# Editing a nanobody against a bacterial CMP/dCMP-type deaminase domain-containing protein

Target sequence: MKIIHKTIRKSYANWNPNPLIRCYHYAAAFDGNKMICFTQNNPIKTHARAYRIGEQFNLPKYKEYPYVHAESHLISKLLDRYNTIDPNWSICVIRINRKGLILGSKPCDNCSKLLKAVGLESVYYSTDDGNFVDSDSNYLILS

Starting nanobody, numbered sequentially rather than by an antibody scheme: QVQLVESGGGLVQPGRSLRLSCAASGYLLGLYATAWYRQAPGKQRELVASIVPTGNTDYADSVKGRFTISRDNGKNTVYLQMNSLKPEDTAVYYCNVNQTPYWGQGTQVTVSS

The predicted pose of the binder on its target:
Amino acid sequence: MKIIHKTIRKSYANWNPNPLIRCYHYAAAFDGNKMICFTQNNPIKTHARAYRIGEQFNLPKYKEYPYVHAESHLISKLLDRYNTIDPNWSICVIRINRKGLILGSKPCDNCSKLLKAVGLESVYYSTDDGNFVDSDSNYLILS
Amino acid sequence: QVQLVESGGGLVQPGRSLRLSCAASGYLLGLYATAWYRQAPGKQRELVASIVPTGNTDYADSVKGRFTISRDNGKNTVYLQMNSLKPEDTAVYYCNVNQTPYWGQGTQVTVSS
């Protein structure tokens, strides 16, 4: 799966473990096999982006806890860059810990609602054993 | 199917060296954290060394300065160079990818005079 391999490689290229950060979340958007956007969680900035997403899509948890999730950051950047979300795009989400292990990254309920609200149905996310699943929970074996 | 094959073990005298190899099918080792573990009889399996896709490595205190983990992405193989071997290093050595529950048969290292 080329999009998953590209997501893993790009995520590790941006992975710089910091003693103060325990989890590193990344999200990438694809048009076919072409990565068109890549984000990570940002513990210092993008608070305003999370808040605007909560306002725009009526997702109150983003307004109450405006944490920077990689998924909402990605949607915000796609809208800034393209003024639209193409339903044929796909999203791949990954979490890496400070030891470099790929761990589960299933979007939280709020981010899942956001992805559905913008019309993205092709969503892939990592599992605690370093594999990936799609949004229908079909297990994807990387080779 | 994912398979991990460890090789390079053997019987050696203290102070000598061995190089272990971990070959994988079903995984591109350059995409995952890969680690060597060892298990001596009657003991729990312990982490020996790890390497992440960025090339960063980490080692158990008992092997620092003596063991080196490395990866050859072209051969899809991870190595453990073990120098200055001690009897305490005697164990079956296993490689593992991303802490998955899939283990190979391991390779026996015996350090004995």

All structures and binding outcomes here were computed, not measured.

## Trial 1: G26K + Y32W

The G26K + Y32W variant was predicted to bind far worse than the starting design. In the binder's CDR1, Gly26 had grazed target Leu142 and Ser143, while Tyr32 had packed against Ile102 and Gly130 and hydrogen-bonded to the Gly130 backbone. The variant had no reliable pose. Tryptophan is bulkier and lacks tyrosine's hydroxyl, but either edit could have been responsible.

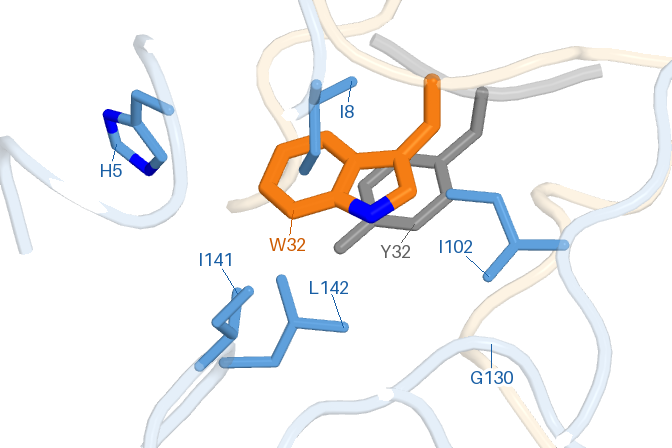
Y32W with target Ile102, Gly130 and Leu142, showing the old side chain in gray, the new one in orange and target residues in blue. Only one of the repeated predictions is pictured each time, with dashes for its possible hydrogen bonds; a bond that most other predictions lack is treated as absent in the text.

## Trial 2: Q99I + T100H

Q99I + T100H pushed predicted binding downward. In CDR3, Gln99 had rested on target Leu101 and Thr100 on target Asp129. Isoleucine might seem a natural partner for leucine, but the variant could not be placed with confidence, leaving the cause unclear.

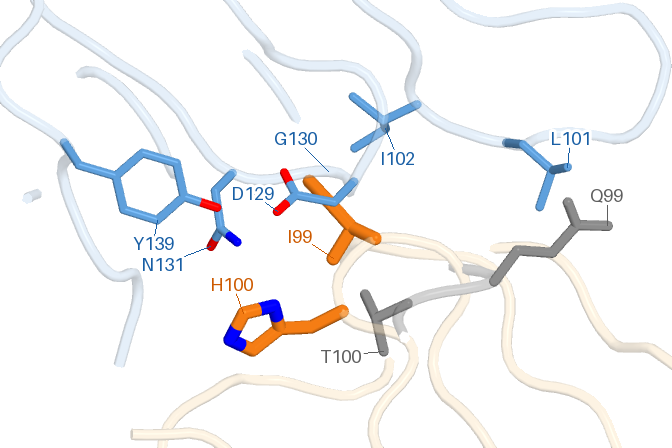
Q99I + T100H laid onto the parent's pose, with target Leu101 and Asp129.

## Trial 3: N56R

Carrying N56R, the binder was essentially unchanged in predicted binding. Asn56 in CDR2 had made no lasting contact, and the longer arginine only brushed target Trp15 and Pro17. The starting design remained the parent.

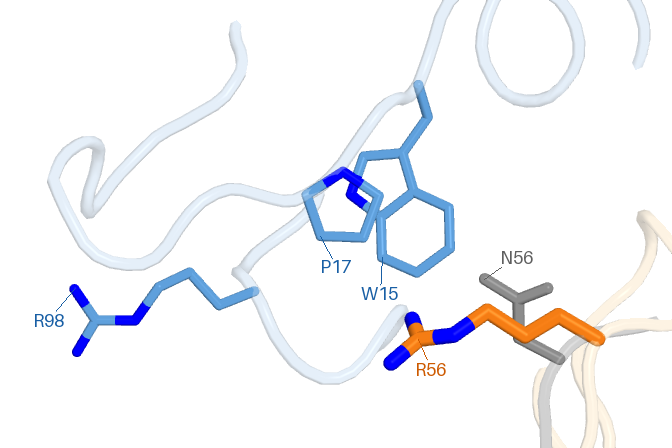
N56R with target Trp15 and Pro17.

## Trial 4: L28I + N98Q

L28I + N98Q was predicted to be detrimental to binding. Binder residue 28 in CDR1 skimmed target His5 as either leucine or isoleucine. In CDR3, Asn98 had packed on target Ile102 and hydrogen-bonded to its backbone. Glutamine, one carbon longer, kept both interactions and also reached Leu101 and Gly130, so the contacts did not explain the decline.

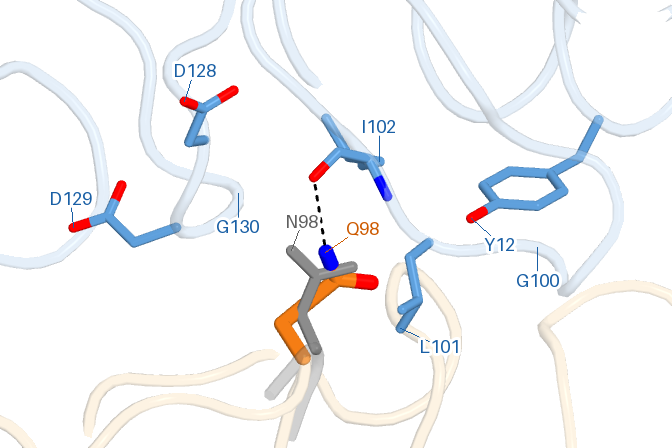
N98Q with target Leu101, Ile102 and Gly130.

## Trial 5: V52Y + N98H

The V52Y + N98H variant bound far worse in the prediction. Val52 in CDR2 had leaned on target Trp15, and Asn98 had held the Ile102 backbone. With larger rings at both positions, no dependable pose emerged. Crowding at either site was a plausible cause.

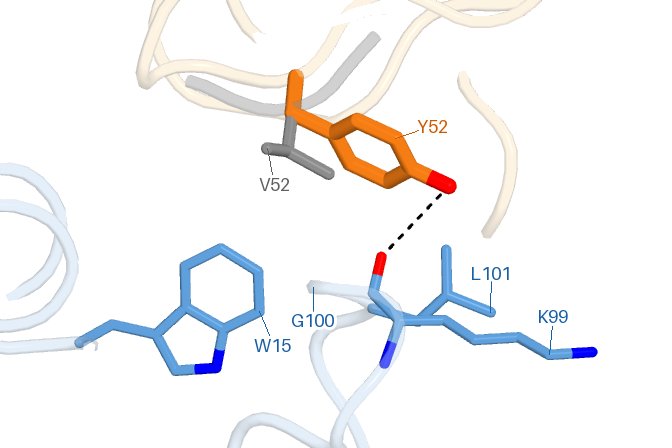
V52Y with target Trp15, Lys99 and Leu101.

## Trial 6: Y27P

Y27P moved predicted binding upward, and the variant became the parent. Tyr27 in CDR1 had lightly touched target Leu142, and proline did the same to Leu142 and Ser143. Such faint contacts explained little. Proline restricts the backbone, so it may have steadied the loop in a useful shape.

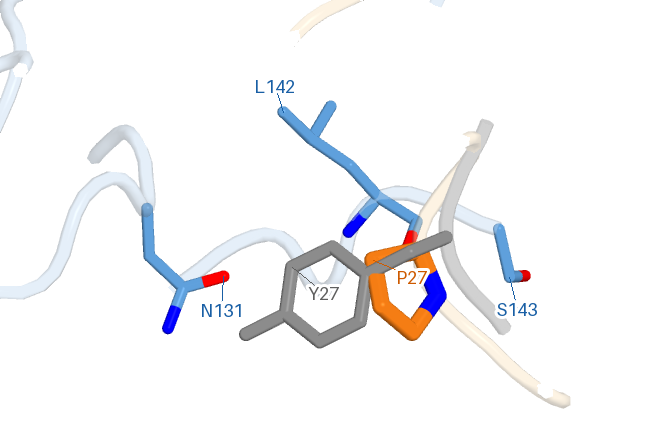
Y27P with target Leu142 and Ser143.

## Trial 7: G26F

With G26F, the binder's predicted binding fell below the parent's. Gly26 had grazed target Leu142 and Ser143, whereas phenylalanine grazed only Leu142. New packing elsewhere, binder Asn98 on Leu101 and binder Thr100 on Leu142, did not compensate. Glycine may have allowed a backbone shape that larger residues disfavor.

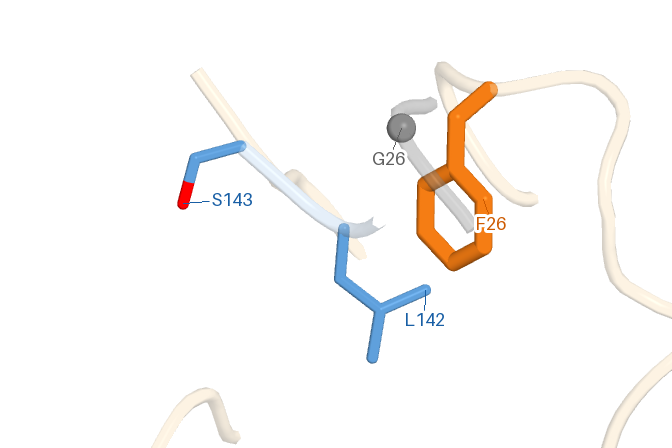
G26F with target Leu142 and Ser143.

## Trial 8: T54N

T54N was predicted to benefit binding and was carried forward alongside Y27P. Thr54 in CDR2 had simply packed against Tyr12, on a target helix. Asparagine kept that packing and added hydrogen bonds to the backbone of Tyr12 and Trp15. Its amide probably reached backbone groups that threonine's shorter side chain could not.

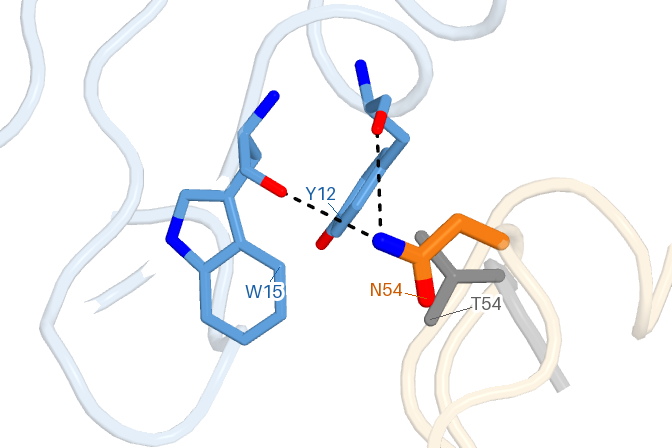
T54N with target Tyr12 and Trp15.

## Trial 9: P27Y

The P27Y variant was computed to bind worse than the parent. Restoring tyrosine traded the binder's glancing contacts with target Leu142 and Ser143 for equally faint ones with Asp129 and Leu142. Proline was thus preferred with either residue at binder position 54, consistent with an effect on loop shape.

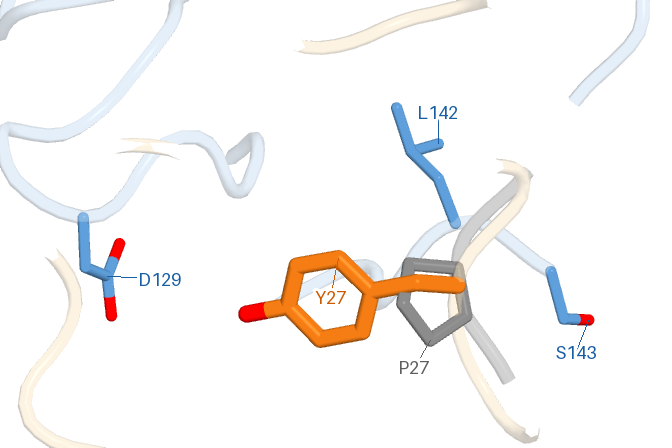
P27Y with target Asp129, Leu142 and Ser143.

## Trial 10: Y32H

Y32H lowered predicted binding. The parent's Tyr32 had packed on target Ile102, Gly130 and Leu142 and hydrogen-bonded to the Gly130 backbone. Histidine retained only the Leu142 packing. Its smaller, polar ring may have stayed in this largely nonpolar site without finding a hydrogen-bond partner.

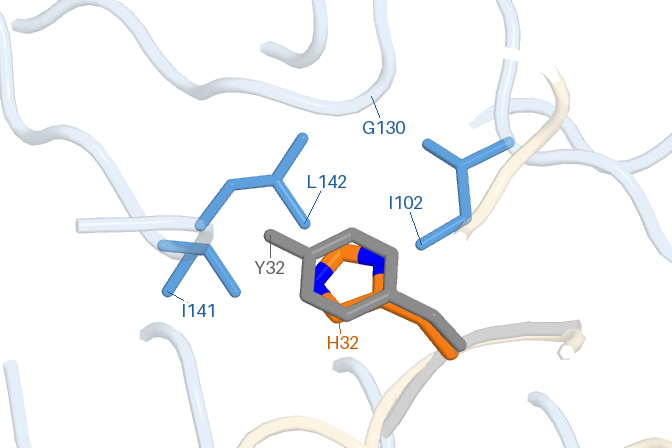
Y32H with target Ile102, Gly130 and Leu142.

## Trial 11: A33H + Q99E

Carrying A33H + Q99E, the binder improved in predicted binding, and both edits joined the parent. Ala33 in CDR1 had only skimmed target Tyr12, Gly100 and Leu101, while histidine packed against the latter two. In CDR3, Glu99 kept glutamine's packing on Leu101 and added a salt bridge to the target's Lys99. Fuller packing and a complementary charge could both have helped this loop's recognition, but neither edit was tested alone.

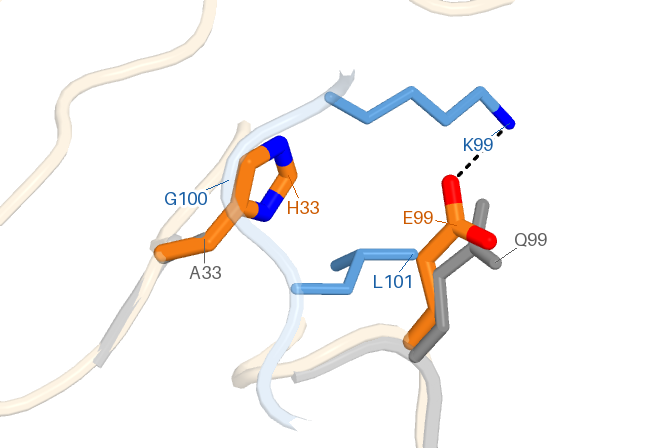
A33H + Q99E with target Lys99, Gly100 and Leu101.

## Trial 12: N56R

N56R was predicted to be neutral on this parent too and was not kept. Where binder Asn56 had no steady partner, arginine now packed against target Trp15 and Pro17. The gain may have been offset by the cost of immobilizing a long, flexible side chain.

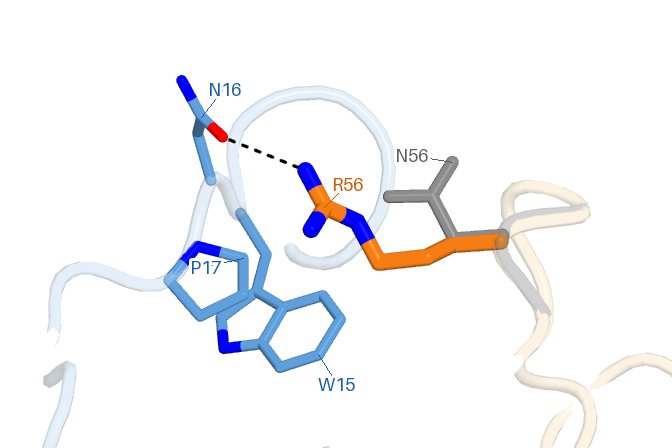
N56R with target Trp15 and Pro17.

## Trial 13: Y32V + N56R

The Y32V + N56R variant was expected to bind about as well as the parent, which stayed in place. Binder Val32 lost all of tyrosine's steady contacts, including the bond to target Gly130. Meanwhile, binder Arg56 settled on Pro17 and binder Asn98 gained packing on Asp129.

Since N56R alone had been neutral, Tyr32 appeared replaceable, at least in this combination. A small nonpolar residue might cost less here than an unpaired polar ring, although the contacts did not settle it.

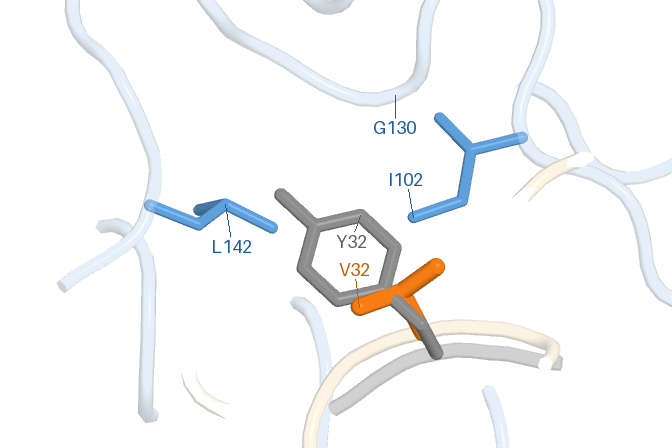
Y32V with target Ile102, Gly130 and Leu142.

## Trial 14: P27M + L31S

P27M + L31S drove predicted binding sharply downward. Binder Met27 grazed target Leu142 but lost proline's touch on Ser143. Leu31 in CDR1 had packed along a target helix against His5, Ile8 and Arg9. Serine stayed on Ile8 and hydrogen-bonded to His5, but lost Arg9. The new bond may have been poor compensation for leucine's nonpolar surface, though losing proline could also have contributed.

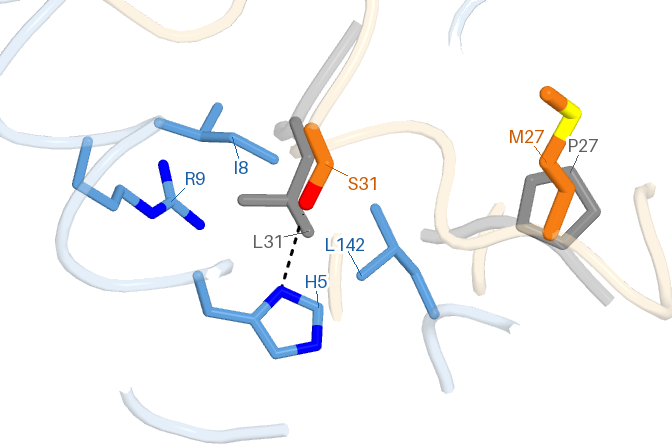
P27M + L31S with target His5, Ile8, Arg9 and Leu142.

## Trial 15: N98S

With N98S, the binder was severely impaired in predicted binding. Asn98 had packed on target Ile102 and bonded to its backbone, and the serine variant found no convincing pose. Serine was probably too short to do the same job. Together with the glutamine and histidine variants, which carried other edits, this suggested a need for asparagine's particular length and shape.

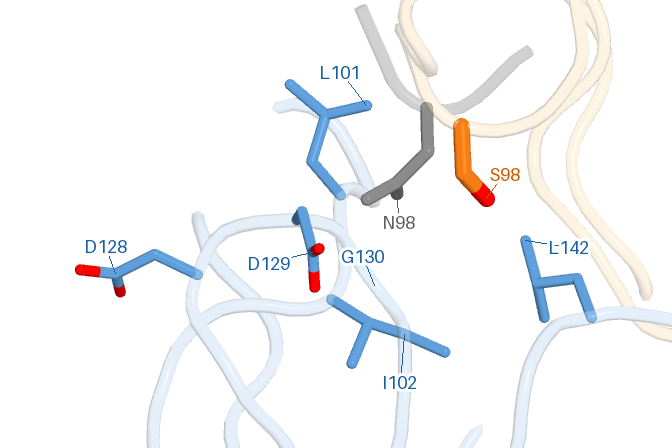
N98S with target Leu101, Ile102 and Asp129.

## Trial 16: Y32W + P53A

Y32W + P53A was predicted to be highly detrimental. Binder Tyr32 had engaged target Ile102, Gly130 and Leu142, and Pro53 in CDR2 had packed against target Tyr12. The variant's placement was too uncertain to read contacts from. Both Trp32 variants had now fared badly, but each included a second edit.

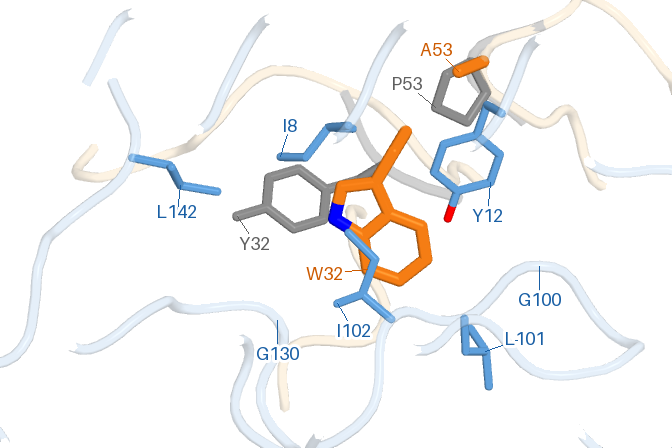
Y32W + P53A laid onto the parent's pose, with target Tyr12, Ile102 and Gly130.

## Trial 17: P53Y

The P53Y variant was predicted to bind far worse. It replaced the compact binder proline that had sat against target Tyr12, and no trustworthy pose remained. Tyrosine may have been too large, or CDR2 may have depended on proline's rigidity, which would also fit the P53A variant.

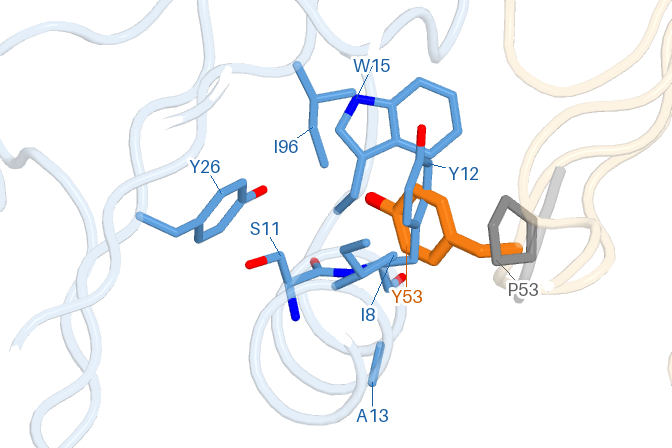
P53Y laid onto the parent's pose, with target Ile8, Tyr12 and Trp15.

## The final design

The best design came from trial 11 and carried Y27P + A33H + T54N + Q99E. It was predicted to bind far better than the start, with a confidently modelled interface.

Final sequence: QVQLVESGGGLVQPGRSLRLSCAASGPLLGLYHTAWYRQAPGKQRELVASIVPNGNTDYADSVKGRFTISRDNGKNTVYLQMNSLKPEDTAVYYCNVNETPYWGQGTQVTVSS

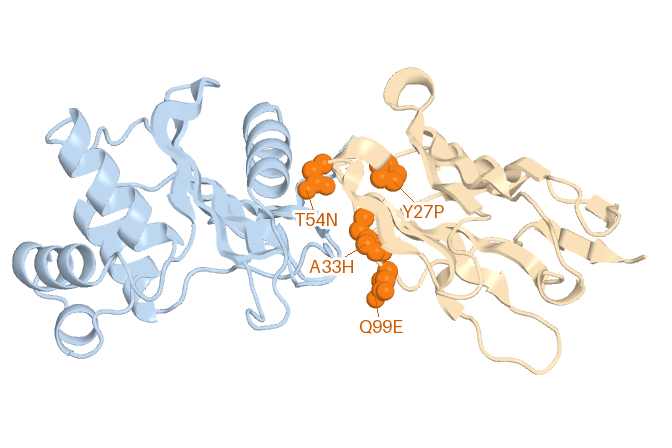
The final complex, with the target in pale blue, the binder in pale orange and side chains that differ from the start as orange spheres.

## What this target wants

Along the target's helix, the predictions favored nonpolar packing, with binder Leu31 against His5, Ile8 and Arg9, and compact Val52 and Pro53 around Tyr12 and neighboring Trp15. An amide at binder position 54 added hydrogen bonding, of which the bond to the Tyr12 backbone persisted in the final model.

At the target loop from Lys99 to Ile102, they favored binder Asn98 on the Ile102 backbone, plus the pairing of His33 for packing and an acidic residue facing the lysine. Binder Tyr32 linked Ile102, Gly130 and Leu142, although valine was tolerated alongside Arg56. Near the target's C-terminus, where binder Leu28 packed on Ser143, Gly26 and Pro27 were preferred, probably for loop shape.

The predictions argued against replacing binder Asn98 or Pro53, and against phenylalanine at 26 or histidine at 32. Tryptophan at 32 and serine at 31 were suspect, though only tested with other edits. Extra contacts alone were an unreliable guide, as arginine at 56 gained them without improving predicted binding.